Mutational analysis of an antibody Fv against a lipocalin-like domain-containing protein

The target is a lipocalin-like domain-containing protein from Massilia.

Target sequence: MTAPVIATLALAALPAWADAPADYEQAVVGKWRLTAALDGADVTSLDEKEAQRLVGRVFTIRRDAITFGDRKCGPSEFEAESVEPRMFVREQFHADAAKLHLPSPVTVVDLSCTSVFIKNAVTLVIAWKGWFFDAVRVKR

Starting Fv, with its heavy (HC) and light (LC) chains each numbered sequentially: VH: QVQLVQSGAEVKKPGASVKVSCKASGYTLIYDNYHWVRQAPGQGLEWMGYIRRYRTRKKYNEKFKGKATMTSDTSASTAYMELSSLRSDDTAVYYCARDFPGILFQLYWGQGTTVTVSS VL: DIVMTQSPSTLSASVGDRVTITCKASQSIGWDLAWYQQKPGKAPKLLISDAHHLQSGVPSRFSGSGSGTEFTLTISSLQPDDFATYFCQQINFYTYTFGQGTKLEIK

In silico complex, binder last:
């Protein structure tokens, strides 16, 4: 009996200076309402009570800017990478992926001042101030 | 825990160049930024720009374009800043500092590197 | 660019005093403000992030408040170790600007 095929963890990240394929930009550009505060990293700028207060607010991703409340950053580079979520979240965020419920592998998109994970067709997990939030796209 | 250790003090003549290093210890992060900040004697803090270690993304304060060149060595967890065509008014303490996009938006500082430019 | 203005520029106080330092932003920055302490010859040390979040190892006599355009740093009972220069910094708009500093001197 042959061993199961090991899925290649392809780091299909585009170079930072190359244009991301239009589907990555299209997948994350838009308005995203935070629906749950999932978990915090080992070091955070927010405590749990503060993170919960952000639920219901809208995170806006545009090519020229990211906005959330009064914070504005950008422009976005939309660097994308396919990663093993458990290892990536531990190493890059000093956090535990267990409560994030990310697919394996997951696409992470670098937006300059933060990163987002494409959880599924209609949901992102947004990293913000050391917390991770589920977010759904606001309808057009 | 992350610590930043900068190279030692430098004394230079006008017209020379200097390259300051900033080595990070602890966890290495692909998406973190290294900022450079200067402080002239008796003066406040002045942001010079940042470099993201991975993929060499950079942003310079307009004031320092052409004066400062920021580079990095990902395998050595080290950021560099080179100042060219030094003048006496480039005398300052130069700090490197890291932030962690998405986690912390405030800076963790190196100890500073004094660059003195005199004839 | 967002201009950060601190007041006062210099503050003389005695051990045990309660002091307040103010930082104003030229436009709203929400809570995206940090407070730093700097002693001569040393790098700035982060005291408070997100306007009010006290950093690990920072004494509880330090507190921050405010949002939007006006922020305060309060030291409830000055200790000898607190005589230093204090800077605010905004991190909104992905460029960093600093207040000009407040020098806290022993009286």
């Amino acid at each position: 009996m042959t061993a199961p095929v090991i899925a290649t963890l392809a780091l299909a990240a585009l170079p930072a200076w190359a244009d991301a394929p239009a589907d990555y930009e299209q997948a994350v550009v838009g308005k995203w309402r935070l629906t749950a505060a999932l978990d915090g990293a080992d070091v955070t700028s927010l405590d749990e009570k503060e993170a919960q207060r952000l639920v219901g607010r809208v995170f806006t991703i545009r090519r020229d800017a990211i906005t959330f409340g009064d914070r504005k950053c950008g422009p976005s580079e939309f660097e994308a990478e396919s990663v093993e979520p458990r290892m990536f979240v531990r190493e890059q965020f000093h956090a535990d992926a267990a409560k994030l419920h990310l697919p394996s592998p997951v696409t992470v998109v670098d937006l300059s001042c933060t990163s987002v994970f494409i959880k599924n067709a209609v949901t992102l997990v947004i990293a913000w101030k050391g917390w991770f939030f589920d977010a759904v796209r606001v309808k057009r | 825990q992350v610590q930043l250790v900068q190279s030692g003090a430098e004394v230079k003549k006008p017209g020379a160049s200097v390259k300051v290093s900033c080595k990070a210890s602890g966890y290495t992060l692909i998406y973190d930024n290294y900022h450079w900040v200067r402080q002239a004697p008796g003066q406040g803090l002045e942001w010079m720009g940042y470099i993201r270690r991975y993929r060499t993304r950079k942003k310079y304060n307009e004031k320092f374009k052409g004066k400062a060149t920021m580079t990095s060595d990902t395998s050595a967890s080290t950021a560099y800043m080179e100042l060219s065509s030094l003048r006496s008014d480039d005398t300052a303490v130069y700090y490197c500092a890291r932030d962690f996009p998405g986690i912390l938006f405030q800076l963790y500082w190196g100890q500073g590197t004094t660059v003195t430019v005199s004839s | 660019d967002i201009v950060m203005t601190q007041s006062p520029s210099t503050l003389s106080a005695s051990v045990g005093d309660r002091v307040t330092i103010t930082c104003k932003a030229s436009q709203s920055i929400g809570w995206d403000l940090a407070w730093y302490q700097q002693k001569p010859g040393k790098a700035p040390k982060l005291l408070i992030s997100d306007a009010h979040h006290l950093q690990s190892g920072v004494p509880s006599r330090f507190s921050g408040s405010g949002s939007g355009t006006e922020f305060t740093l309060t030291i409830s009972s000055l200790q000898p170790d607190d005589f230093a220069t204090y800077f605010c910094q905004q991190i909104n708009f992905y460029t960093y600007t600093f207040g000009q500093g407040t020098k806290l001197e022993i009286k």

All structures are computer models, and the effects on binding are predicted from them rather than measured.

1. HC R52V/R57H scores below the starting design. Originally, both arginines form salt bridges with target Asp110 and hydrogen bonds with Ser112, and HC Arg57 also pairs with target Glu79. The mutant cannot be placed reliably on the target, so its contacts are unknown. Removing two positive charges from this acidic patch is a plausible cause.

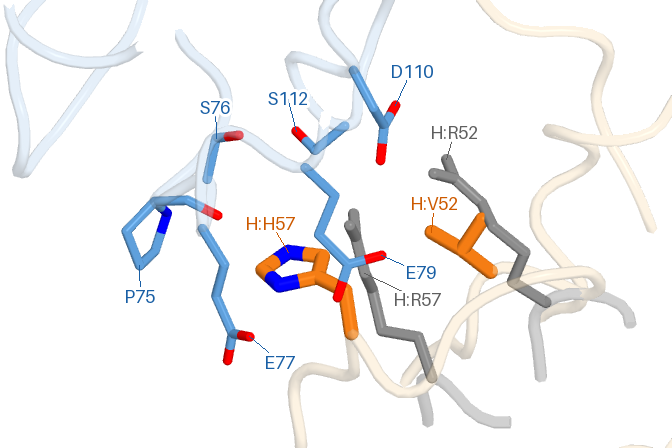
HC R52V/R57H near target Glu77, Glu79, Asp110 and Ser112, with old side chains in gray, new ones in orange and target residues in blue. Here and below, any dashes link polar atoms that lie close in one sampled model; some don't hold up in repeat predictions, and the text doesn't count them.

2. With HC R52H/F105V, predicted affinity is essentially unchanged. HC His52 only grazes target Asp110, giving up the salt bridge, and neither residue at HC 105 holds a steady contact. New packing by HC Phe100, Pro101 and Ile103, on target Val43, Phe93 and Lys129 respectively, may offset the loss.

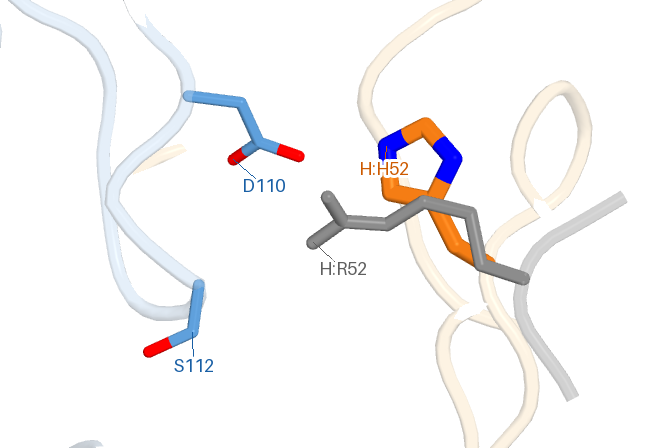
HC R52H beside target Asp110 and Ser112.

3. HC G102I/F105Q scores level with the starting design. HC Ile102 keeps the glycine's backbone hydrogen bond to target Lys129, adds another to Gly130 and rests against Phe93 and Thr114. HC Gln105 gains a hydrogen bond to target Arg71. A larger side chain evidently fits at HC 102, but the added contacts bring no net benefit.

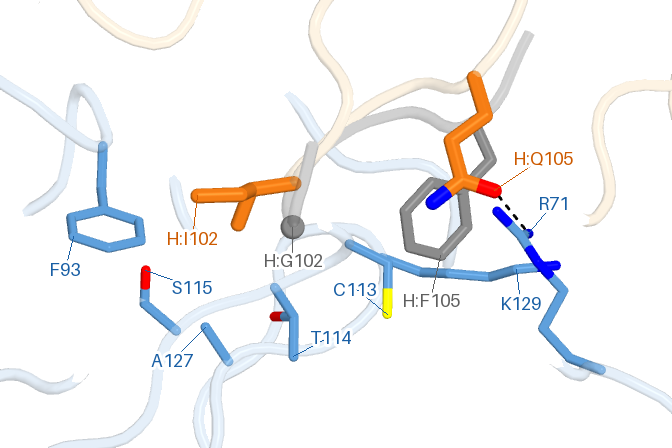
HC G102I/F105Q with target Arg71, Phe93, Thr114 and Lys129.

4. HC F105D with LC D50S is expected to leave affinity about where it was. The serine loses the bonds that LC Asp50 makes to target Ser45 and Lys129, while HC Asp105 forms its own salt bridge to that lysine. One carboxylate may be standing in for the other, which suggests that Lys129 can take an acidic partner from either chain.

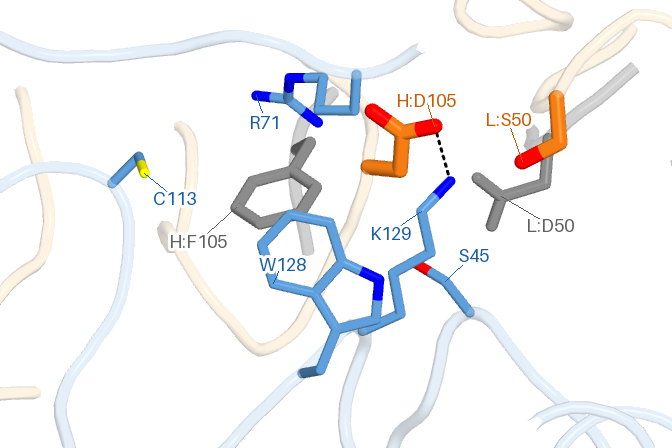
HC F105D and LC D50S near target Ser45, Arg71 and Lys129.

5. HC G102R has no clear effect on the predicted stability of the complex. Where glycine offers only backbone, arginine pairs with target Asp110, lies against Phe93 and Thr114, and hydrogen-bonds to Thr114 and Ser115. The cost of confining and desolvating a long, charged side chain may cancel these gains.

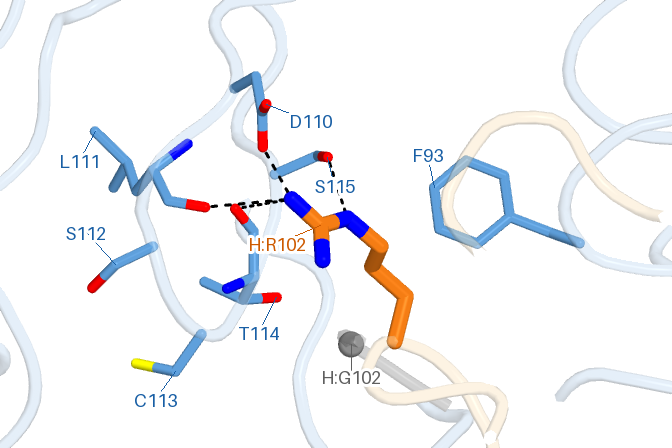
HC G102R among target Phe93, Asp110, Thr114 and Ser115.

6. HC Y54H with LC H53K is predicted to stabilize the complex, and this design becomes the current lead. HC His54 brushes target Glu81, where the tyrosine had no steady contact. LC Lys53 has no settled partner, whereas the histidine lightly touched target Thr44, Ser45 and Glu50. These contacts do not explain the gain, and neither mutation can be credited alone.

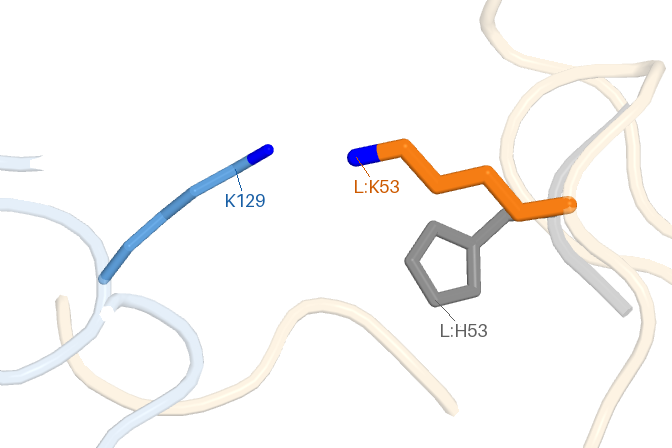
LC H53K and target Lys129, with the earlier binder superposed on the new pose.

7. HC L104I scores on a par with the current lead. Leucine lies against target Val43 and Ser45, and isoleucine retains only Val43, while LC Tyr94 picks up target Cys113. Either aliphatic side chain seems adequate for this small hydrophobic contact.

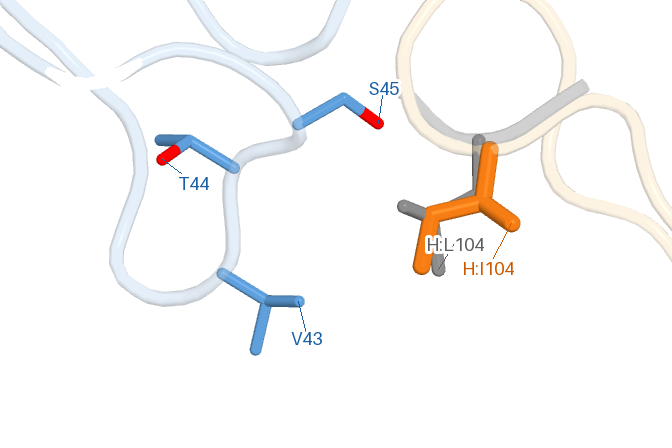
HC L104I beside target Val43, Thr44 and Ser45.

8. Little change in affinity is expected from HC R52Y. The tyrosine makes only glancing contact with target Asp110, losing the arginine's salt bridge there and its hydrogen bond to the Ser112 backbone. HC Arg52 therefore appears dispensable in this background, despite its well-matched charge.

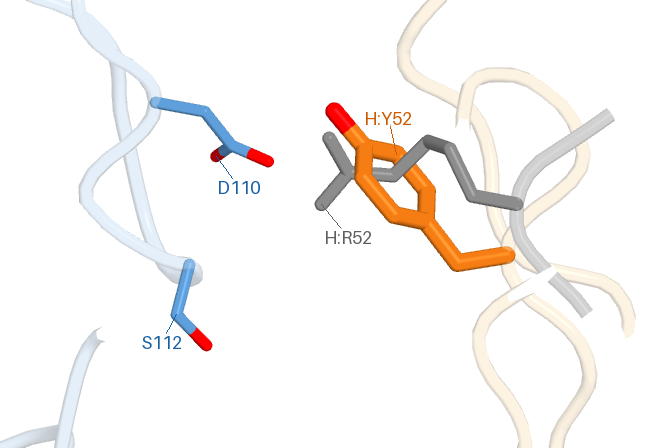
HC R52Y near target Asp110 and Ser112.

9. HC L29S scores far above the current lead and replaces it, carrying HC Y54H and LC H53K forward. Leucine simply rests against target Gln92 and His94, whereas serine stays against Gln92 and hydrogen-bonds to both its backbone and its side chain. Nearby, HC Ile30, Tyr31 and His54 gain packing on target Phe88, Phe93 and Glu79, respectively. The small polar residue probably satisfies the glutamine while letting CDR-H1 settle closer to the target helix.

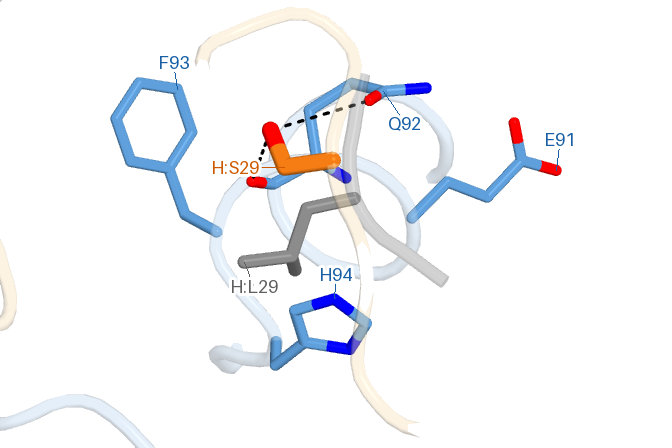
HC L29S with target Glu91, Gln92, Phe93 and His94.

10. HC F100Y/G102Y is predicted to destabilize the complex relative to the new lead. The ring at HC 100 shifts from target Phe93 to His94. HC Tyr102 contacts target Phe93 and hydrogen-bonds to Asp110 and Ser115, but lacks the backbone bonds to Cys113 and Trp128 that glycine makes in this lead. HC His54 also loses its packing on target Glu79 and Glu81. The added bulk may disturb the surrounding fit, although the two mutations cannot be separated.

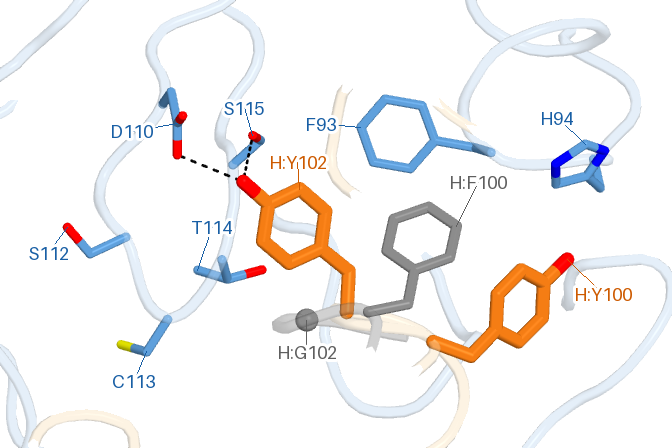
HC F100Y/G102Y among target Phe93, His94, Asp110, Cys113 and Ser115.

11. Reduced affinity is expected for HC R52Y with LC H52R. HC Tyr52 trades the salt bridge to target Asp110 for a hydrogen bond and packing, and leaves Ser112. Neither residue at LC 52 steadily engages the target. Packing by HC Ile30, Tyr31 and His54 is also partly lost. Since HC R52Y was neutral in design 8, either the LC mutation is costly or the current lead relies more on HC Arg52.

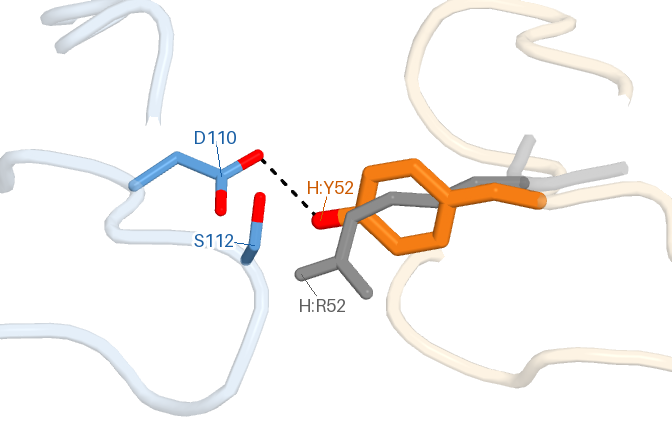
HC R52Y beside target Asp110 and Ser112.

12. LC D50H/K53V scores far below the current lead. In that lead, LC Asp50 pairs with target Lys129, and LC Lys53 now forms a salt bridge with target Glu50 and a hydrogen bond to the Ser45 backbone. Histidine merely leans on Lys129, and valine finds no lasting contact. Losing both charge pairs, with no substitute carboxylate like that of design 4, probably accounts for the large drop.

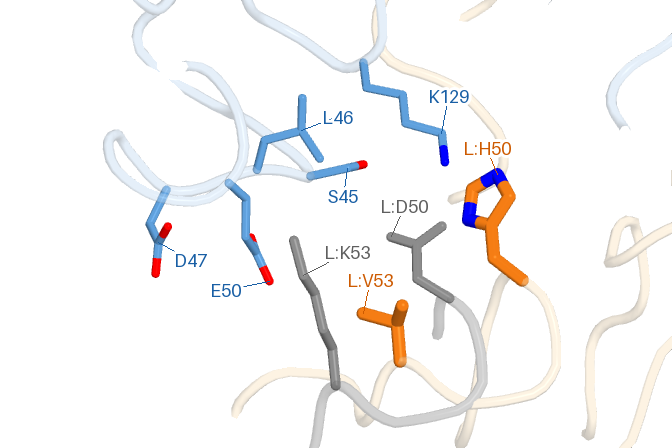
LC D50H/K53V near target Ser45, Glu50 and Lys129.

13. HC R52K/F105I is expected to reduce affinity. Lysine preserves the salt bridge to target Asp110 but not the arginine's contacts with Ser112. In the current lead, HC Phe105 lies against target Arg71, Trp128 and Lys129, aromatic and cationic surroundings that suit a ring, whereas isoleucine only skims the site. HC His54 also loses contacts with the acidic patch, and any of these losses could contribute.

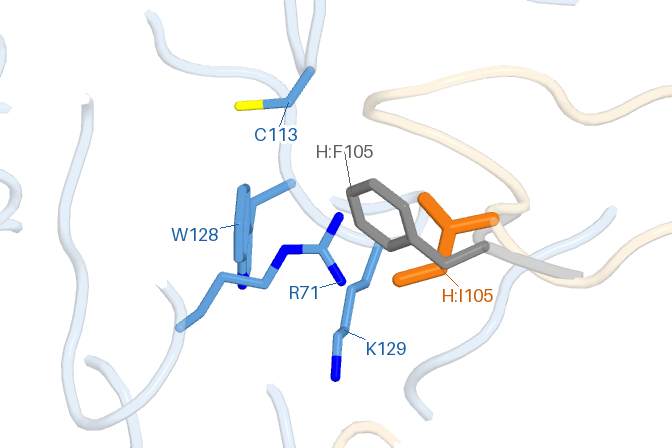
HC F105I with target Arg71, Cys113, Trp128 and Lys129.

14. LC N92D/F93I leaves the predicted stability about the same. The aspartate gives up the asparagine's hydrogen bonds to the backbone of target Asp70 and Lys72, along with its packing on Arg71. The side chain at LC 93 moves from target Lys72 to Cys73, Gly74, Ser112 and Cys113. CDR-L3 seems to exchange one set of contacts for another of similar worth, and the lead is retained.

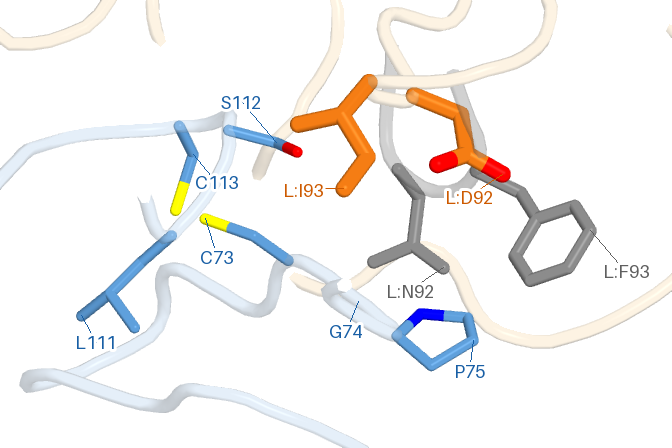
LC N92D/F93I near target Cys73, Gly74, Ser112 and Cys113, with the earlier binder superposed on the new pose.

15. HC S29L with LC D50Q is predicted to destabilize the complex markedly. The restored leucine still touches target Gln92 but loses the serine's hydrogen bonds, and neighboring CDR-H1 contacts with target Phe88, Phe93 and His94 disappear. LC Gln50 offers target Lys129 a hydrogen bond in place of a salt bridge. The result agrees with design 9, although the lost charge may add to the penalty.

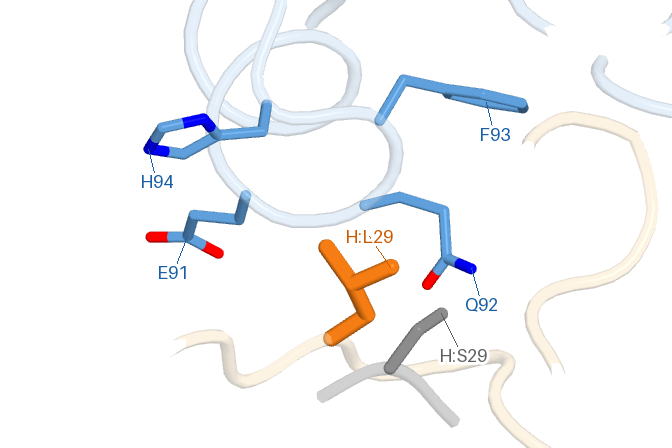
HC S29L beside target Glu91, Gln92, Phe93 and His94.

The best design overall is design 9, which combines HC L29S/Y54H with LC H53K. It scores far above the starting Fv, and its interface is predicted with confidence.

Final sequence: VH: QVQLVQSGAEVKKPGASVKVSCKASGYTSIYDNYHWVRQAPGQGLEWMGYIRRHRTRKKYNEKFKGKATMTSDTSASTAYMELSSLRSDDTAVYYCARDFPGILFQLYWGQGTTVTVSS VL: DIVMTQSPSTLSASVGDRVTITCKASQSIGWDLAWYQQKPGKAPKLLISDAHKLQSGVPSRFSGSGSGTEFTLTISSLQPDDFATYFCQQINFYTYTFGQGTKLEIK

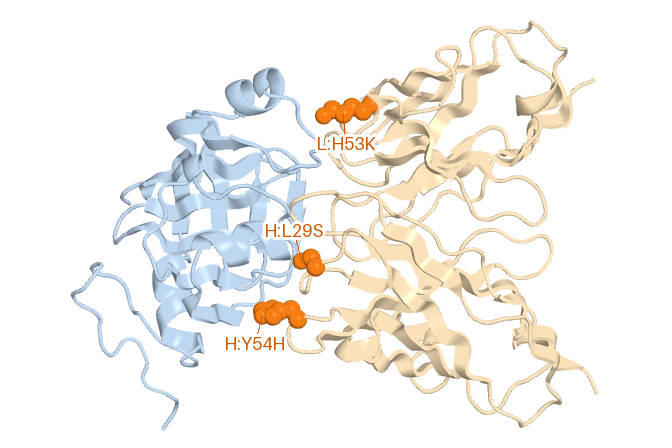
The whole final complex, with the target in pale blue, the binder in pale orange and side chains that differ from the start as orange spheres.

Against this target, the predictions most clearly favor serine over leucine at HC 29, where a small hydrogen-bonding side chain engages target Gln92 while hydrophobic HC Ile30 and Tyr31 cover target Phe88 and Phe93. They also favor complementary charges. HC Arg52, Arg55 and Arg57, joined by His54, face target Glu77, Glu79, Glu81 and Asp110. LC Asp32 and Asp50 meet the basic patch of target Arg71 and Lys129, and LC Lys53 meets target Glu50, although its benefit is seen only together with HC His54. In CDR-H3, glycine at HC 102 suffices for backbone pairing, an aliphatic residue at HC 104 covers target Val43, and HC Phe105 supplies a ring beside target Trp128.

The predictions argue against removing both arginines at HC 52 and 57, stripping the charges from LC 50 and 53 without replacement, or placing tyrosines at both HC 100 and 102, though each warning rests on paired mutations. Once HC Ser29 is present, both designs that replace HC Arg52 also score lower, each alongside another mutation. Extra contacts alone are a poor guide, since larger residues at HC 102 consistently add them without enhancing predicted affinity.